Tuning a minibinder against a Zetaproteobacteria cytochrome c domain

The target is a cytochrome c domain-containing protein from Zetaproteobacteria.

Target sequence: MKKMMQLGLVISTVLMGATVTYANDAAEGIDAAKLFKKKCAMCHAIDKNKTGPAVKGMNSDSEALRSAITNGQNRMPKFGEKFSAEEIDALVLYIQAQK

Starting binder sequence: QSEEDVLDNLDAAIDIAEHVIKDKDEFRRFRRAIKRLRRRIKRAAARGFGMKDLVRIVRDNARRSNLSDDERWIFDLMLDYLEDL

All structures here are computed, and every effect on binding comes from a calculated interface score rather than an experiment.

What do H19E and Y81A do to the starting binder? H19, in helix 1, hydrogen-bonds to the backbone of target loop residues N74 and M76 and lies against R75, M76 and P77. Y81, in helix 4, rests on target A41 and M42. Prediction: the variant is far inferior by the score. E19 keeps only P77 and A81 only M42, while binder E4 loses its salt bridge to target K34. Thinner contact at both sites probably contributes.

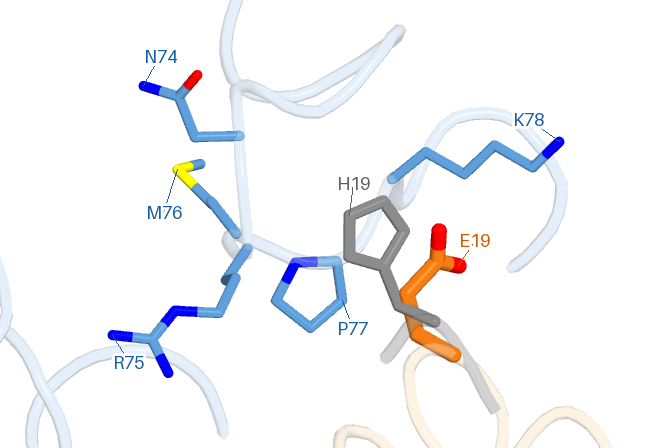
H19E beside target N74 to K78, with the old side chain gray, the new one orange and target residues blue. In every panel, a dashed line is a polar contact in that particular model; the text counts only contacts that most of the models share.

How about H19W, at the same loop-facing position, with M78I in helix 4, where the methionine touches target M42? Prediction: this pair is inferior by the score. W19 keeps the backbone hydrogen bonds and adds target G72 and K78, and I78 still meets M42. The contacts do not explain the decline.

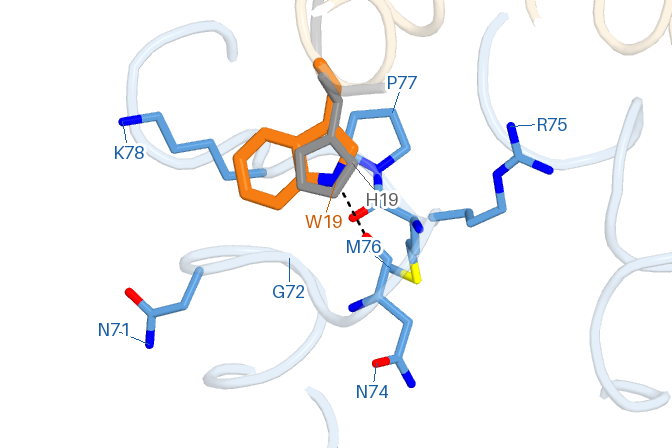
H19W with target N71, G72 and N74 to K78.

What happens with E4G and D8K in helix 1? E4 forms a salt bridge with target K34, and D8 lies against target K38. Prediction: the score rates the variant far inferior, and it has no reliable bound position. Removing two acids and adding a lysine plausibly suits this lysine-rich target helix poorly.

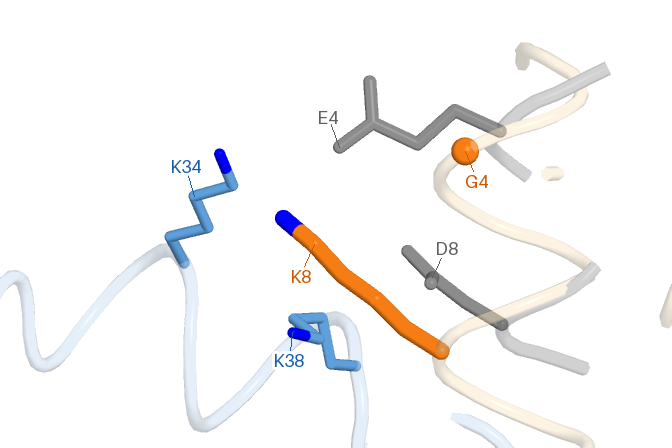
E4G and D8K, overlaid on the earlier pose, with target K34 and K38.

Where do W73E and D84E, both in helix 4, lead? W73 covers target T51 and R75, while D84 only grazes target K48. Prediction: the result is far inferior by the score, with no dependable docking. Glutamate could pair with an arginine, but it lacks tryptophan's broad ring, which may be the greater loss.

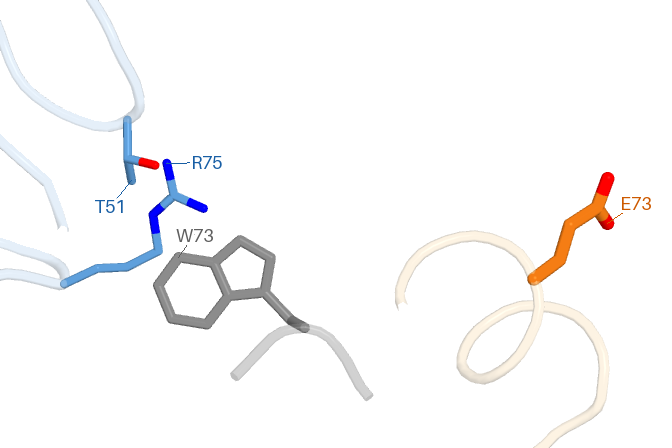
W73E, overlaid on the earlier pose, with target T51 and R75.

What about I16D and E18D in helix 1? I16 sits on target P77, and E18 pairs with target K82. Prediction: by the score this is far inferior, and its placement is uncertain. D16 would put a charge against a nonpolar proline ring, and the shorter D18 may struggle to reach the lysine.

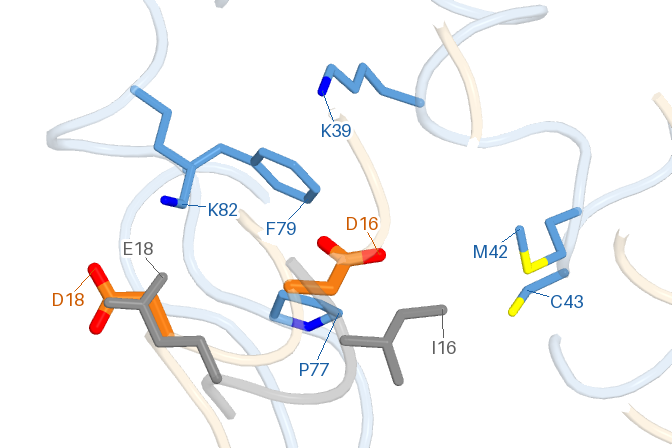
I16D and E18D, overlaid on the earlier pose, near target M42, P77 and K82.

How does the binder respond to H19G and Y81K? The histidine meets the target's N74 to P77 loop, and the tyrosine covers target A41 and M42. Prediction: the variant is far inferior by the score and finds no convincing pose. Glycine can loosen a helix, and lysine brings positive charge to an already basic surface, so either could be responsible.

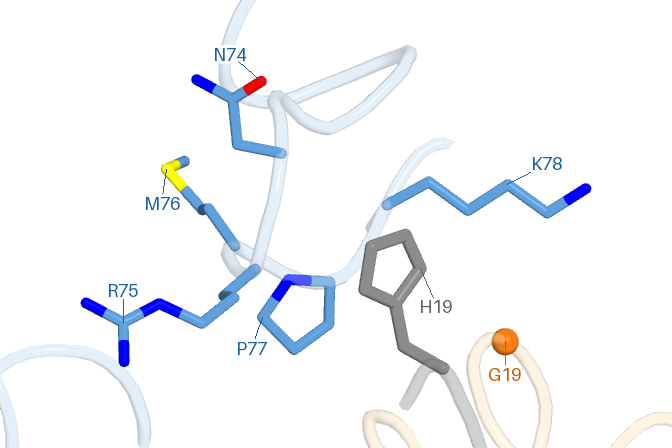
H19G, overlaid on the earlier pose, with target N74 to K78.

What follows from A12R and L77R? A12, in helix 1, brushes target K38 and M42, and L77, in helix 4, contacts target M42 and T51. Prediction: the pair is far inferior by the score, with no settled binding mode. Two long, positive side chains likely fit badly around a methionine flanked by lysines.

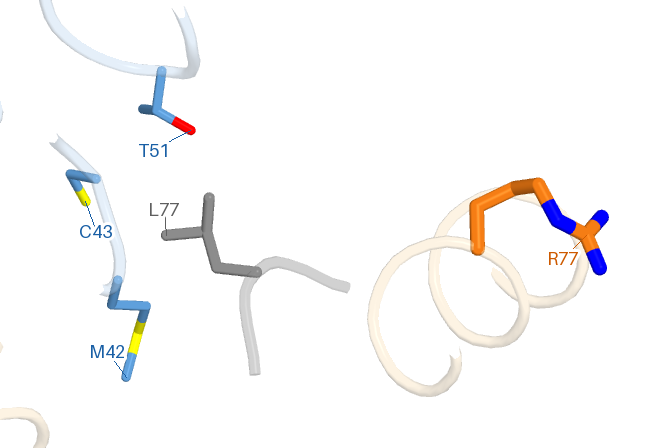
L77R, overlaid on the earlier pose, with target M42, C43 and T51.

What do D8Y and N9Q bring to helix 1? D8 lies against target K38, and N9 hardly reaches target M42. Prediction: the score finds this variant inferior. Y8 still touches K38, and Q9 gains contact with M42 and a hydrogen bond to the target's K37 backbone. Binder D84 picks up target K48, but E4 loses its salt bridge and H19 its bond to target M76. Those losses, or the missing charge at position 8, may outweigh the gains.

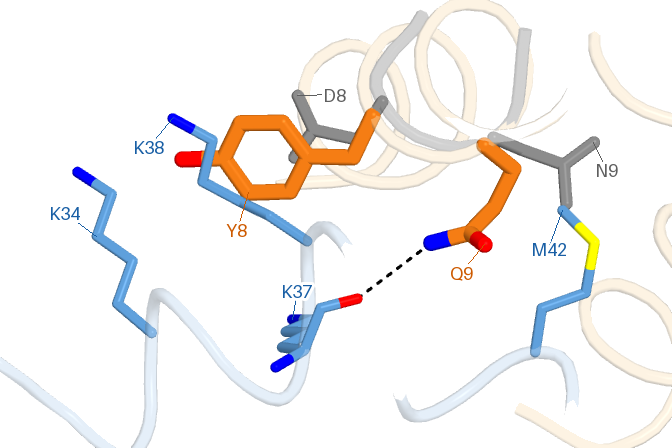
D8Y and N9Q with target K34, K37, K38 and M42.

How do E4K and Y81D fare? E4 pairs with target K34, and Y81 rests on target A41 and M42. Prediction: they are far inferior by the score, and the complex cannot be placed with confidence. K4 would face a like charge, and D81 would offer a carboxylate to a nonpolar patch.

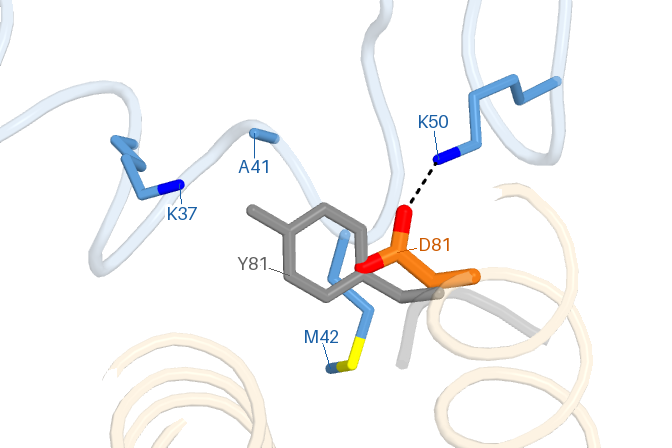
Y81D with target K37, A41, M42 and K50.

What comes of D5W and N9M in helix 1? D5 forms a salt bridge with target K37, and N9 skims target M42. Prediction: the variant comes out far inferior by the score. W5 leans on K37 and M9 on K38 and M42, while binder I16 gains M42 and V20 loses target R75. The added nonpolar contact apparently does not make up for what is lost, including the charge pair.

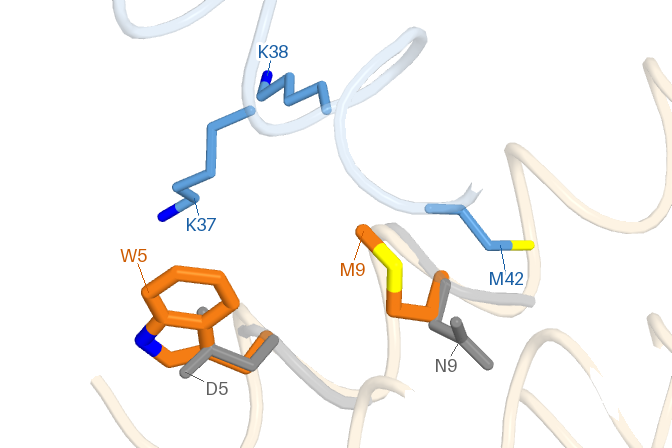
D5W and N9M with target K37, K38 and M42.

What is the effect of D8E and A13L in helix 1? D8 touches target K38, and A13 lies just within reach of target M42. Prediction: the score ranks the pair far inferior, and no trustworthy pose emerges. The charge is unchanged, so size is the likelier problem, perhaps leucine crowding M42.

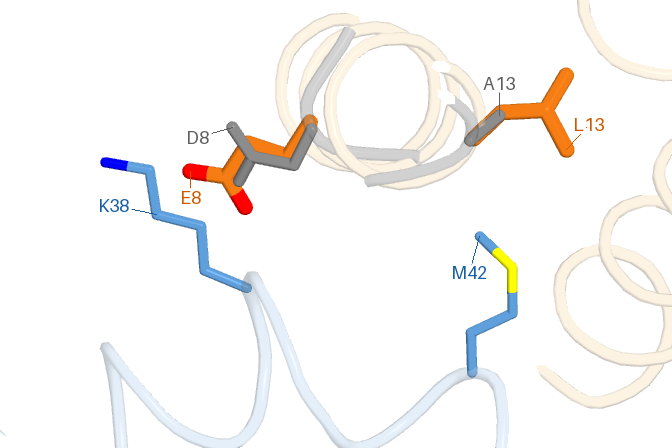
D8E and A13L, overlaid on the earlier pose, with target K38 and M42.

What happens when N9Q is paired with L77I? N9 has only marginal contact with target M42, and L77 sits on target M42 and T51. Prediction: this variant is superior by the score, and it replaces the starting binder as the running best. Q9 hydrogen-bonds to the backbone of target K37 and K38 and lies against M42, while I77 keeps leucine's partners. Glutamine's longer reach is an appealing explanation, but N9Q also appeared in an inferior variant with D8Y, and neither substitution is tested alone.

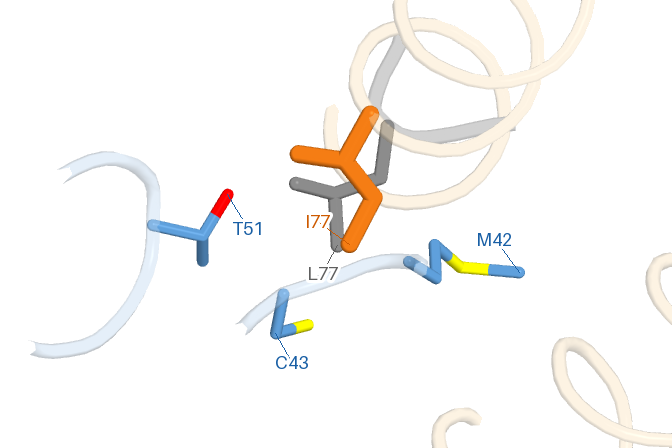
L77I with target M42, C43 and T51.

What do D8N and A12E do to the running best? D8 contacts target K38, and A12 lightly touches target K38, K39 and M42. Prediction: the variant is far inferior by the score. N8 bonds to the K38 backbone and E12 forms a salt bridge with K39, but binder Q9 loses its bond to target K37 and D15 packs less against target K82. The new polar contacts may come at the expense of the existing fit.

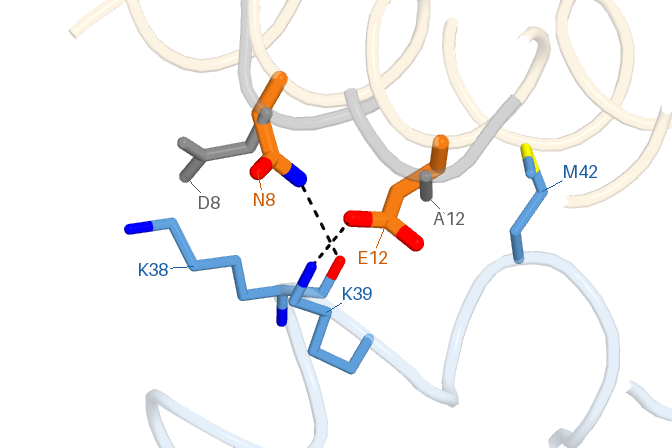
D8N and A12E with target K38, K39 and M42.

How about Q9L and Y81F? Q9 bonds to the backbone of target K37 and K38 and touches M42, and Y81 covers target A41 and M42. Prediction: by the score, the pair is far inferior. F81 keeps both partners and L9 still meets M42, as binder I16 now does too. Leucine cannot make glutamine's hydrogen bonds, the most visible loss, though the missing tyrosine hydroxyl may also matter.

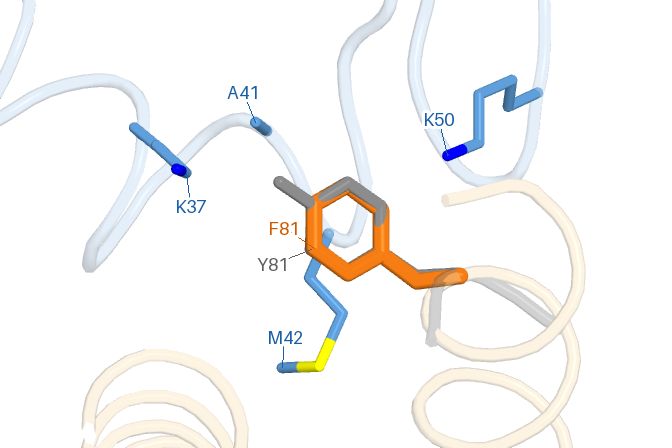
Y81F with target K37, A41, M42 and K50.

Where do D70S and W73Y take helix 4? In the running best, D70 forms a salt bridge with target R75, and W73 spans target T51 and R75. Prediction: the result is inferior by the score. S70 has no lasting contact, and Y73 keeps only R75. Binder I16, H19 and V20 also lose contacts with the same target loop, suggesting that the acid and the larger ring help seat it.

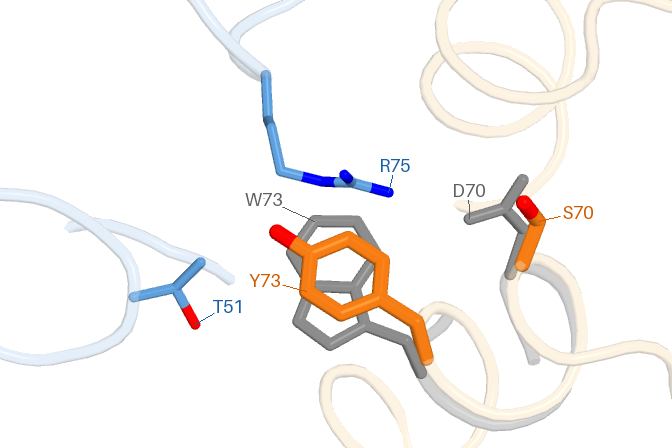
D70S and W73Y with target T51 and R75.

What do I16V and H19A change in helix 1? I16 rests on target P77, and H19 packs against that loop and bonds to the backbone of target N74 and M76. Prediction: the score rates this variant superior, and it becomes the running best, carrying N9Q and L77I along. V16 keeps P77, A19 only brushes the loop, and binder D15 gains P77. The histidine's hydrogen bonds are therefore dispensable here. Smaller side chains that still support a helix may let the loop settle closer.

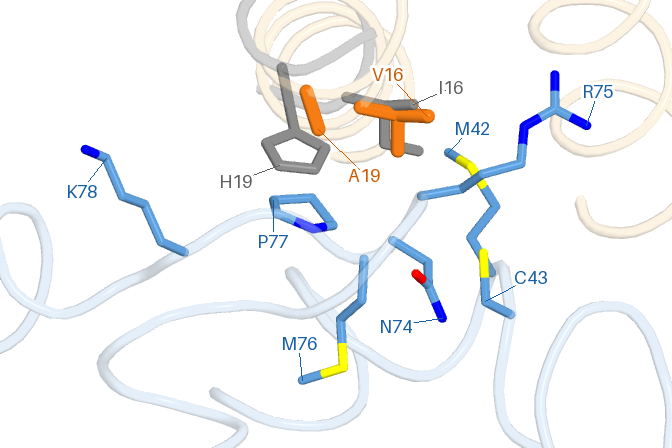
I16V and H19A with target M42, C43 and N74 to K78.

How do M78D and Y81W play out in helix 4? Both original residues touch target M42, and Y81 also touches target A41. Prediction: the variant is far inferior by the score. W81 keeps those partners, adds K37 and bonds to the A41 backbone, but D78 nearly loses M42 and binder Q9 loses both backbone bonds. A charge beside M42, or the bigger ring displacing Q9, could account for it.

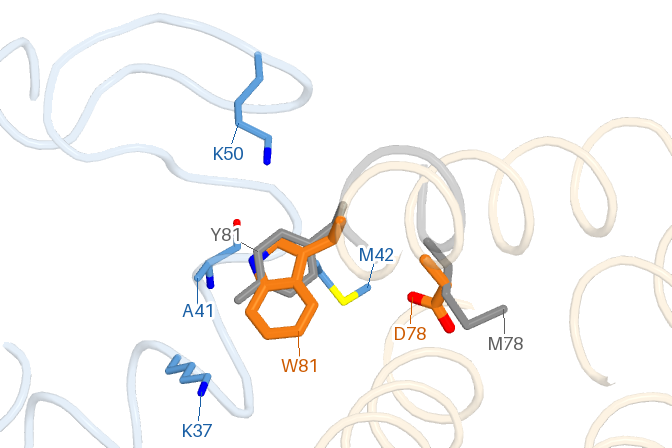
M78D and Y81W with target K37, A41, M42 and K50.

What about V16I together with I77A? V16 touches target P77, and I77 touches target M42 and T51. Prediction: this pair is inferior by the score. I16 reaches M42 as well as P77, and binder A19 gains P77, while A77 loses T51. Alanine may be too small to fill its site, though the return to isoleucine at 16 could share the cost.

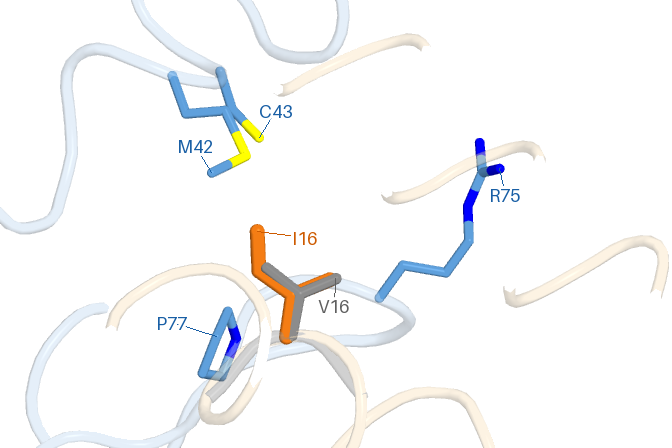
V16I with target M42, C43, R75 and P77.

What do A13S and I77V do? A13 grazes target M42, and I77 contacts target M42 and T51. Prediction: the variant is about level by the score, so the running best stays. S13 and V77 keep the same contacts, suggesting that both sites tolerate these modest changes.

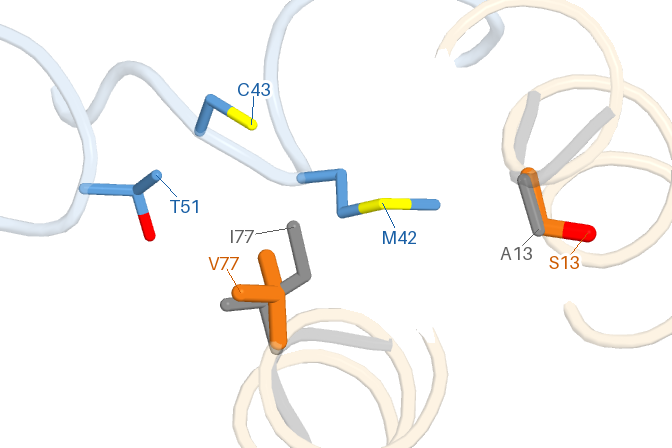
A13S and I77V with target M42, C43 and T51.

The overall best design carries N9Q, I16V, H19A and L77I. It is far superior to the starting binder by the score, and its interface is predicted with confidence.

Final binder sequence: QSEEDVLDQLDAAIDVAEAVIKDKDEFRRFRRAIKRLRRRIKRAAARGFGMKDLVRIVRDNARRSNLSDDERWIFDIMLDYLEDL

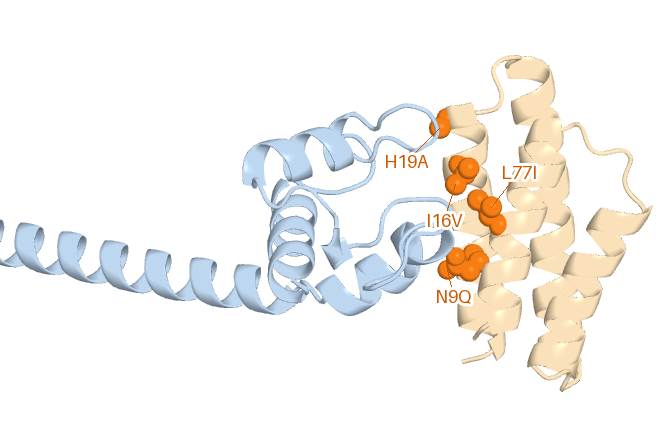
The final complex, with the target pale blue, the binder pale orange and side chains that differ from the start as orange spheres.

Since every substitution came in a pair, preferences at single positions remain inferences. The predictions favor an acidic helix 1 facing the target's lysines: binder E4 with K34, D5 with K37, D8 against K38, D15 with K39 and K82, and E18 with K82. They also favor glutamine at binder position 9, which reaches the target backbone at K37 and K38.

Around target M42, the favored binder side chains are M78, Y81 and a branched nonpolar residue at 77, either isoleucine or valine, that also reaches target T51. At the target's R75 to P77 loop, the predictions favor binder W73 and V20 on R75, an acid at 70, and compact V16 and A19.

They disfavor new positive charges, acids on the nonpolar contacts, glycine in helix 1 and larger side chains at binder positions 8, 12 and 13. Every variant that replaced binder D8 or Y81 is inferior by the score, as are several that gained contacts, so an added contact is best judged by what it displaces.